Side-chain substitutions in a minibinder against a response regulator receiver domain

The site on this bacterial response regulator receiver domain posed a mixed chemical problem. Aliphatic and aromatic side chains lay among charged residues and exposed backbone groups, so a binder had to cover nonpolar surface while accommodating polar neighbors. All structures were generated by modelling, and the effects on binding were computed from them rather than measured.

Target sequence: MKDQIQPLQILLLEDDDADVKAVQRTFKKAKIANPIIRAVDGVEGLEILRGTNGREKLNMPYLVLVDLNMPRMGGIDFIRELRADEELKKTIVFILTTSKSQEDKAKAYDLNVAGYIVKEVAGQDFLRLVELVDAYWRIVELPD

Starting sequence of the 84-residue minibinder: MESERKRRLKRLLKKVIRRAEEIAEGAPHMEYVVELAKYQLRKGSEDKIEGAAYFLLYLASVKVPGDEEIERMEEEFERLREER

A model of the two together, with the target as the first chain:
Amino acid sequence: MKDQIQPLQILLLEDDDADVKAVQRTFKKAKIANPIIRAVDGVEGLEILRGTNGREKLNMPYLVLVDLNMPRMGGIDFIRELRADEELKKTIVFILTTSKSQEDKAKAYDLNVAGYIVKEVAGQDFLRLVELVDAYWRIVELPD
Amino acid sequence: MESERKRRLKRLLKKVIRRAEEIAEGAPHMEYVVELAKYQLRKGSEDKIEGAAYFLLYLASVKVPGDEEIERMEEEFERLREER
């Protein structure tokens, strides 16, 4: 059966309002109109992905941008929960964080993140992220 | 009728998928993208095939940094991108 095509949605786990605005401005400047859904931590992120605690479930297609440093449940613990969940384990995740820690980076890649991006206002990493979001959107369209 | 560019992108994507399958074991996110790329190889427009090659090459380069085969495929992809 042919279903409606939904745009790729972006779930952004970020507790800092200024960083949320920076991501929104970067995507707008790059003409990425994909919806951004913001969660303030890993707990809210999982509620949205699972449709629990009164939240409307976020359905495929989506990808996740996650900061490592958040209250209640940080990014590493959030990703561990994703990978342990049979329905969520294939989720495409990019880390977007201030941490330059090689230990954090190694932990993230052991959990199969697609990329680890250190926050900068006008960095090449943001340009690369834009290209990757666009590429992933192109390939997640469902068959007829 | 396929363009020459699309035919070249399809040949590249086929190589990328083969390499990606070899390295994706135990990485459900990458296994999923391999399946998406296989679909686009069969049914996709030129843009979708290009996106699949770009994204899967990126994931592969993250998984095995410095792999010479992946680097050569990245160079081939960049040439195809510039011919547009």
């Amino acid at each position: 059966m042919k279903d409606q095509i939904q745009p790729l949605q972006i779930l952004l786990l970020e507790d800092d309002d200024a960083d949320v605005k920076a991501v929104q401005r970067t995507f707008k400047k790059a003409k990425i109109a994909n919806p951004i859904i913001r969660a303030v931590d890993g707990v809210e992120g999982l509620e949205i992905l699972r449709g629990t605690n009164g939240r409307e479930k976020l359905n495929m297609p989506y990808l996740v941008l996650v900061d490592l440093n958040m209250p209640r449940m940080g990014g590493i613990d959030f990703i561990r929960e994703l990978r342990a969940d049979e329905e969520l384990k294939k989720t495409i995740v990019f880390i977007l964080t201030t941490s330059k820690s090689q230990e954090d980076k190694a932990k993230a890649y052991d959990l199969n993140v697609a990329g680890y991006i250190v926050k900068e206002v006008a960095g090449q990493d943001f340009l690369r992220l834009v290209e990757l979001v666009d590429a992933y959107w192109r390939i997640v369209e469902l068959p007829d | 009728m396929e363009s020459e560019r699309k035919r070249r992108l399809k040949r590249l994507l086929k190589k990328v998928i083969r390499r990606a399958e070899e390295i994706a074991e135990g990485a459900p996110h990458m296994e999923y993208v391999v399946e998406l790329a296989k679909y686009q190889l069969r049914k996709g427009s030129e843009d979708k095939i290009e996106g699949a090659a770009y994204f899967l090459l990126y994931l592969a380069s993250v998984k095995v940094p410095g792999d010479e085969e992946i680097e050569r495929m990245e160079e081939e992809f960049e040439r195809l991108r510039e011919e547009r």

The binder met the target through its second helix (including positions 28 to 40) and its third (including 47 to 62). Each step applied substitutions to the baseline, meaning the best design up to that point, and was compared with it.

Step 1. With L36I and A52N, affinity was estimated to be lower than that of the baseline. I36 lay against target I139 as leucine had, and N52 pressed on the same residue, which alanine had only grazed. Binder G26 gained a backbone hydrogen bond to target N112, but binder Q40 lost its packing on target I139. Crowding or an amide beside this nonpolar residue may have been unfavorable, although the substitutions were not separated. Neither was kept.

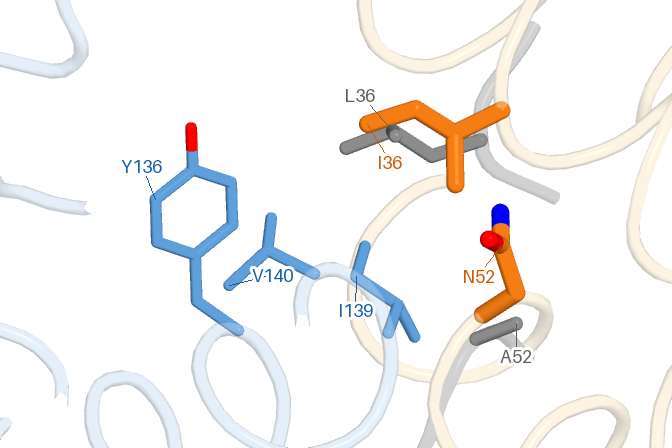
L36I and A52N near target Y136, I139 and V140, with old side chains in gray, new ones in orange and target residues in blue. These views use one predicted model apiece and draw its polar contacts as dashes; a bond that most other predictions lack is treated as absent in the text.

Step 2. The predicted binding call for L36Y was a large loss. Tyrosine extended the leucine's contact with target I139 to V140 and L142. However, binder D47 and K48 lost their hydrogen bonds to target R138, and binder Y58 no longer rested on target R128. The bulky ring probably disturbed the seating of the third helix, and L36 was retained.

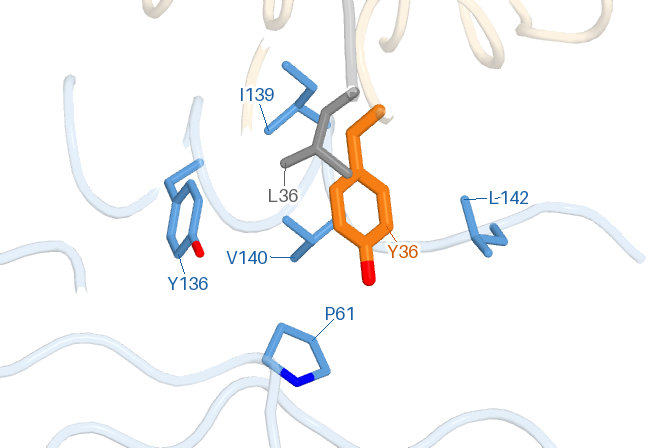
L36Y with target P61, Y136, I139, V140 and L142.

Step 3. Y54L with F55K was likely to be strongly detrimental to binding, and the variant could not be placed reliably. Binder Y54 had hydrogen-bonded to target R128 and E131 and packed against E131 and L132. Binder F55 had occupied a hydrophobic pocket formed by target I92, F94, L132, A135, Y136 and I139. Removing the hydroxyl and putting a charge in the pocket were both plausible causes, and the pair was discarded.

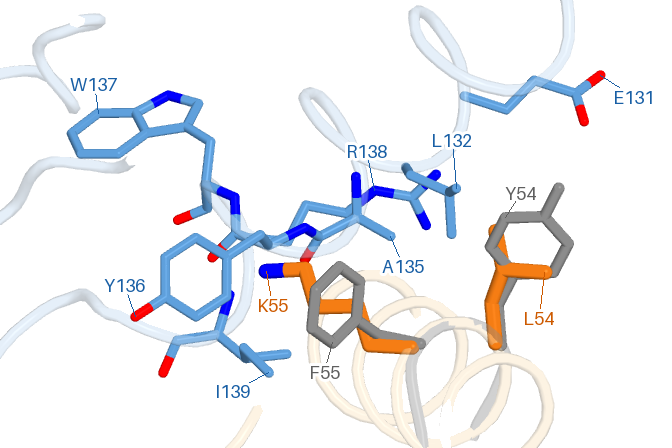
F55K and Y54L, laid onto the baseline pose, with target E131, L132, A135, Y136 and I139.

Step 4. With Q40E and V62I, modelled binding suffered. E40 still touched target I139 but lost the glutamine's hydrogen bond to its backbone, consistent with a carboxylate having no hydrogen to donate. I62 met target Y109 as valine had, while binder P28 lost contact with target K90. The cost could not be assigned to either substitution, and the baseline stood.

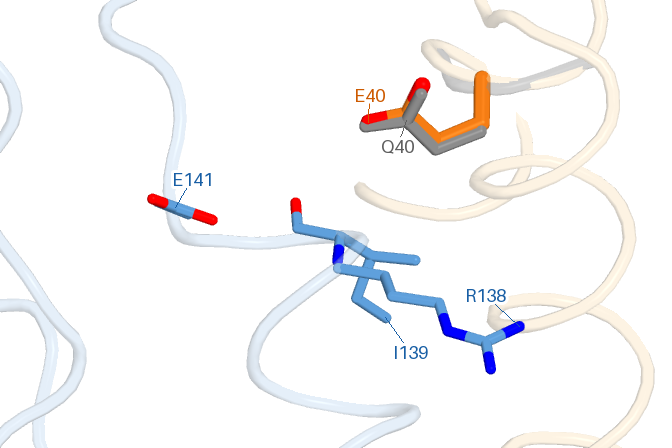
Q40E with target R138, I139 and E141.

Step 5. The Y58L variant's affinity was estimated to be far below that of the baseline, and no dependable binding orientation emerged. The tyrosine had hydrogen-bonded to the backbone of target A114 while lying against A114, R128 and L132. Leucine offered neither a flat ring nor a polar group, so this position appeared to need more than hydrophobic bulk. It was not adopted.

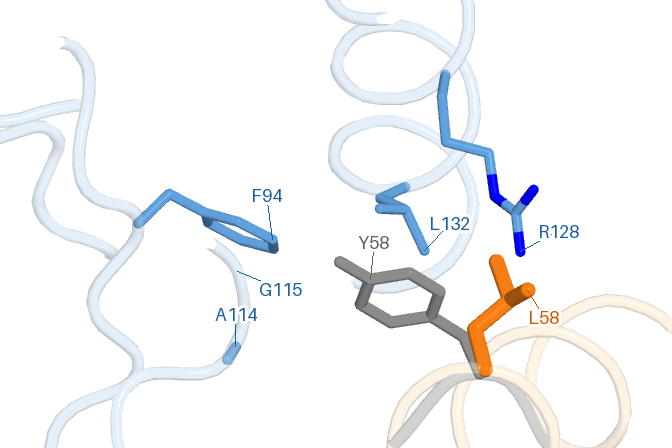
Y58L, laid onto the baseline pose, with target F94, A114, R128 and L132.

Step 6. The computed call for P28A with D47Q was essentially no change. Alanine preserved the proline's contacts with target K89 and K90. Q47 only brushed target R138, to which D47 had made a backbone hydrogen bond, and binder F55 lost contact with target F94. Both positions seemed tolerant, but the baseline was not replaced.

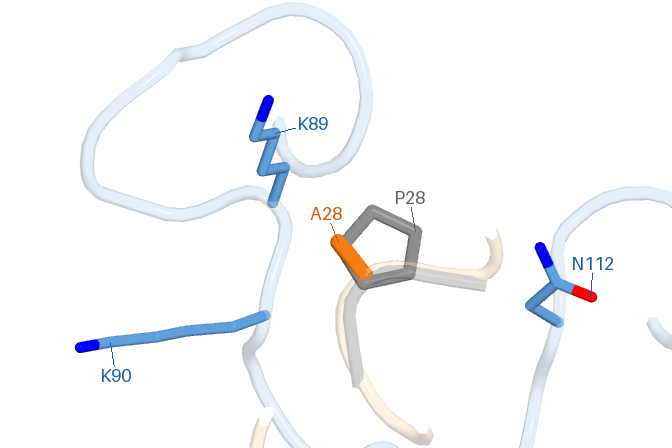
P28A with target K89, K90 and N112.

Step 7. F55I was likely to be detrimental to binding. Isoleucine reached only target L132 and Y136, leaving I92, F94, A135 and I139. Binder Y32 and Y58 picked up target Y136 and F94, respectively, while binder H29 and Y54 lost target I92 and L132. The smaller, branched side chain apparently underfilled the pocket, and F55 stayed.

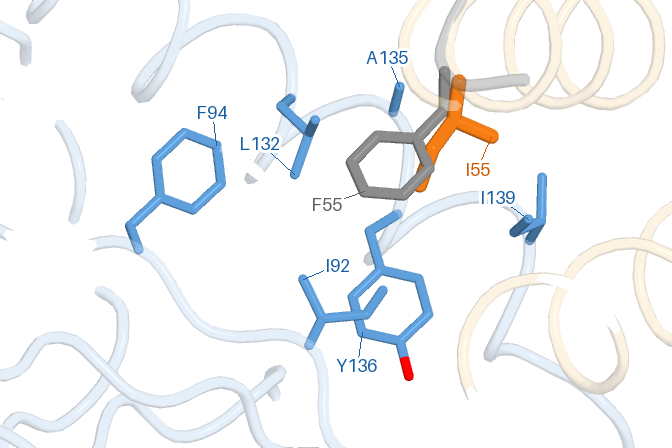
F55I with target I92, F94, L132, A135, Y136 and I139.

Step 8. With G51S, predicted binding improved. Glycine had made only glancing contact with target A135, R138 and I139, whereas serine sat against A135 and R138. Binder L36 also reached target V140. The gain came despite the loss of binder D47's backbone hydrogen bond to target R138, binder K48's salt bridge to target E141 and binder F55's contact with target F94. A small side chain probably filled a gap between the helices, and this variant became the baseline.

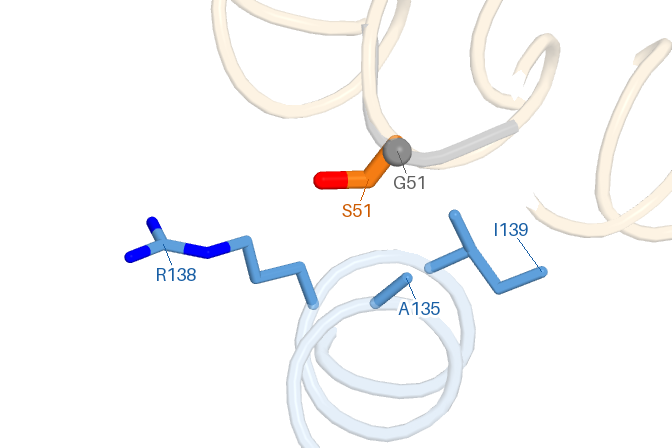
G51S with target A135, R138 and I139.

Step 9. The D47E variant's affinity was estimated to be close to that of the new baseline. Aspartate now made only marginal contact with target R138, and glutamate formed no lasting contact at all. As in step 6, this side chain appeared to contribute little, despite the nearby positive charge. D47 remained.

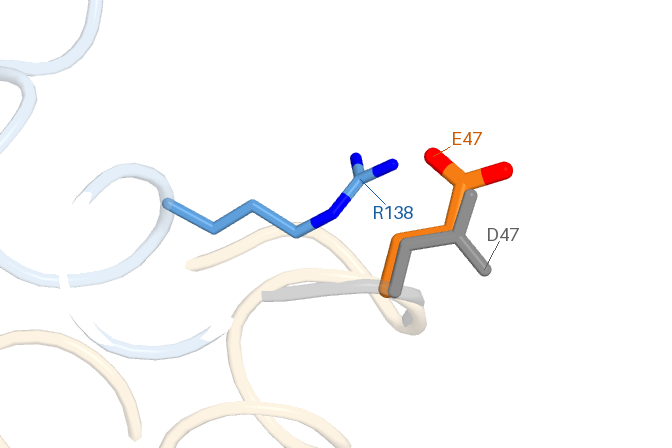
D47E with target R138.

Step 10. The predicted call for K48L with L59I was a large loss, with no trustworthy model of the complex. Binder K48 had hydrogen-bonded to the backbone of target E141, which a leucine side chain could not do. Binder L59 had rested on target A114, where the branching of isoleucine may have fitted poorly. Either could have been responsible, and both were dropped.

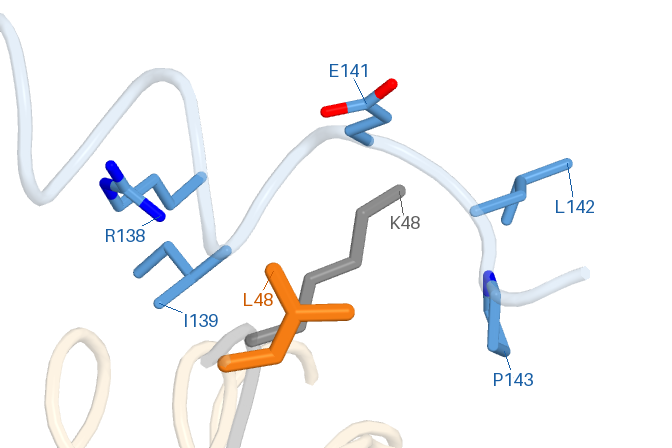
K48L with target R138, I139, E141, L142 and P143.

Step 11. Q40E alone was likely to be neutral for binding. Glutamate again kept the packing on target I139 without the backbone hydrogen bond. Binder K48 gained a hydrogen bond to the backbone of target L142, while binder L36 and F55 lost target V140 and I139, respectively. The glutamine's bond thus seemed dispensable. This pointed toward V62I as the cause in step 4, though the baseline had since changed. Q40 was retained.

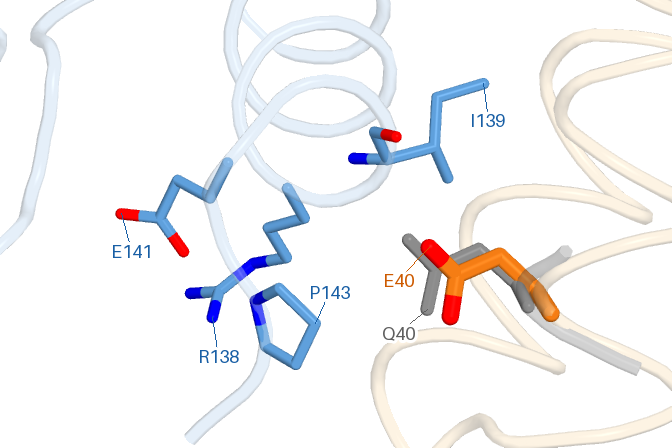
Q40E with target R138, I139, E141 and P143.

Step 12. With F55H, modelled binding suffered severely, and the binder's position became uncertain. Phenylalanine had contacted target I92, L132, A135, Y136 and I139. Histidine was also aromatic, but smaller and more polar, and its ring nitrogens were probably costly to bury in this pocket. The substitution was rejected.

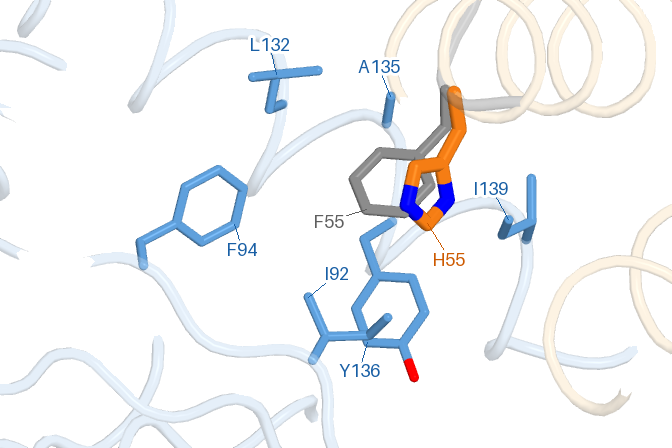
F55H, laid onto the baseline pose, with target I92, F94, L132, A135, Y136 and I139.

Step 13. With Y32W and Y58H, affinity was estimated to be higher than that of the baseline. W32 kept the tyrosine's packing on target M60 and K90 and added a hydrogen bond to Y136. H58 preserved the hydrogen bond to the backbone of target A114 and the contact with L132, gave up packing on A114 and R128, and hydrogen-bonded to R128. Binder F55 regained target F94. The new polar contacts offered a plausible explanation, and H58 retained the ring and bonding ability that leucine had lacked. Neither substitution could be credited alone, and both entered the baseline.

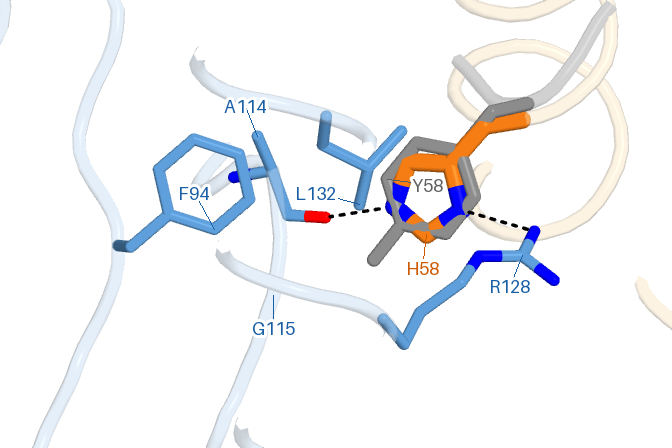
Y58H with target F94, A114, R128 and L132.

Step 14. The computed call for K48R was no appreciable change. In this baseline, lysine lay against target R138 and formed a salt bridge and a backbone hydrogen bond with target E141. Arginine kept the packing and salt bridge without the hydrogen bond, suggesting that either long, positive side chain could serve. K48 stayed.

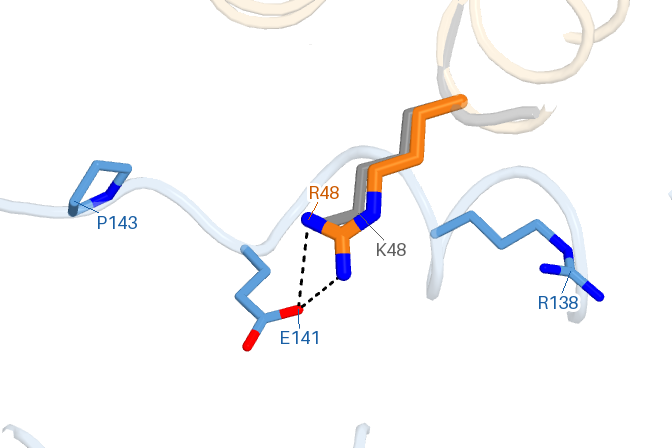
K48R with target R138, E141 and P143.

Step 15. S51G with F55K was likely to be highly detrimental to binding, and no convincing placement was found. The pair removed the serine that met target A135 and R138 and again substituted a charged residue for the phenylalanine in the hydrophobic pocket. Lysine was the stronger suspect, since earlier designs had been placed with G51, but it was never tested alone. The baseline was unchanged.

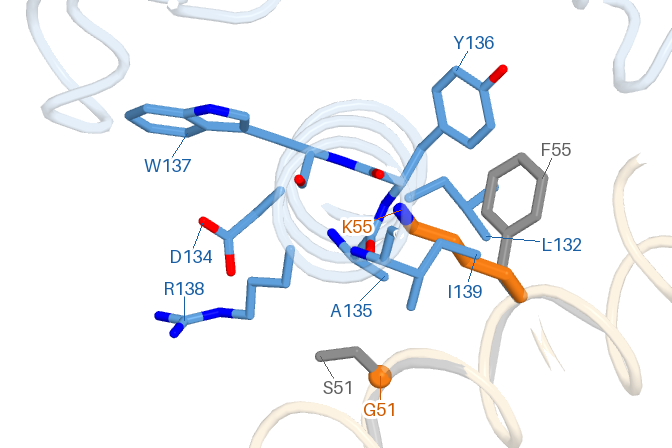
F55K and S51G, laid onto the baseline pose, with target L132, A135, Y136, R138 and I139.

Step 16. With Q40Y, predicted binding suffered. Tyrosine kept the glutamine's packing and backbone hydrogen bond at target I139 and also bonded to the backbone of E141. Binder K48 shifted its hydrogen bond from the backbone of target E141 to that of R138, and binder K63 bonded to target N112. Binder L36 and Y39, however, lost target V140 and L142, respectively. The ring may have pushed this nonpolar packing apart, and it was not kept.

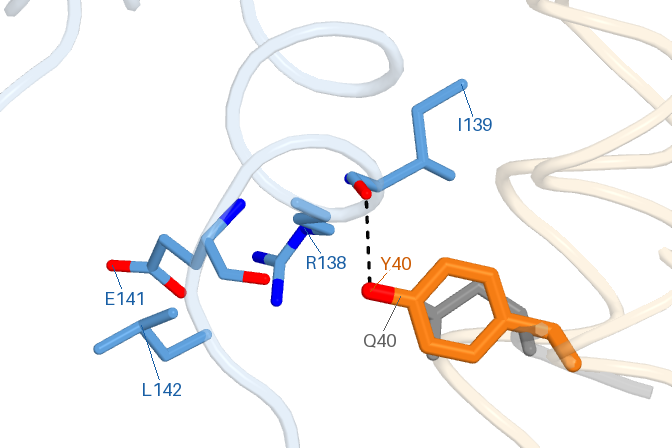
Q40Y with target R138, I139, E141 and L142.

Step 17. The F55W variant's affinity was estimated to be much lower than that of the baseline. Tryptophan retained all the pocket contacts, reached target A114 and hydrogen-bonded to the backbone of target L132, while binder K63 bonded to target N112. Local contacts therefore did not explain the loss. Binder P28 and W32 left target K90 and M60, respectively, and binder Y54 lost its hydrogen bond to target R128, suggesting that the larger ring unseated its neighbors. F55 was retained.

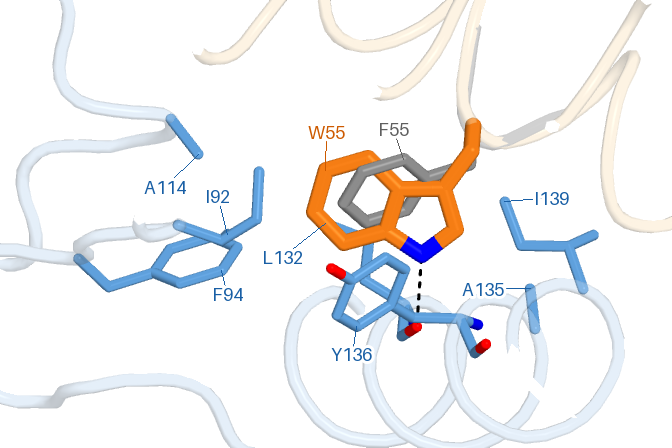
F55W with target I92, F94, A114, L132, A135, Y136 and I139.

The best design was that of step 13, carrying Y32W, G51S and Y58H. Its interface was modelled with confidence, and it was predicted to bind better than the starting design.

Final sequence: MESERKRRLKRLLKKVIRRAEEIAEGAPHMEWVVELAKYQLRKGSEDKIESAAYFLLHLASVKVPGDEEIERMEEEFERLREER

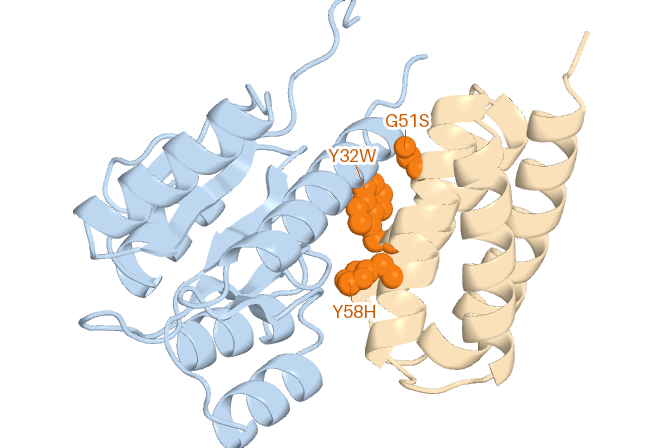
The final complex, with the target in pale blue, the binder in pale orange and the side chains that differ from the start as orange spheres.

The predictions favored an interface centered on binder F55, in the pocket of target I92, F94, L132, A135, Y136 and I139. Smaller, larger and more polar replacements all fared worse. Around it, they favored a small side chain, serine, at binder position 51 against target A135 and R138, and a hydrogen-bonding ring rather than leucine at 58, facing the backbone of target A114. H58 was favored together with W32, which covered target M60 and K90 and bonded to Y136.

At the margins, the favored design kept binder Y54 beside target R128 and E131, L36 on target I139, V140 and L142, and a positive residue at binder position 48, where lysine or arginine paired with target E141. Binder positions 28 and 47 appeared tolerant, and 40 accepted glutamine or glutamate. The predictions argued against charge or polarity in the central pocket, and against tyrosine at binder position 36 or 40 and tryptophan at 55, where added local contacts came with losses elsewhere in the interface.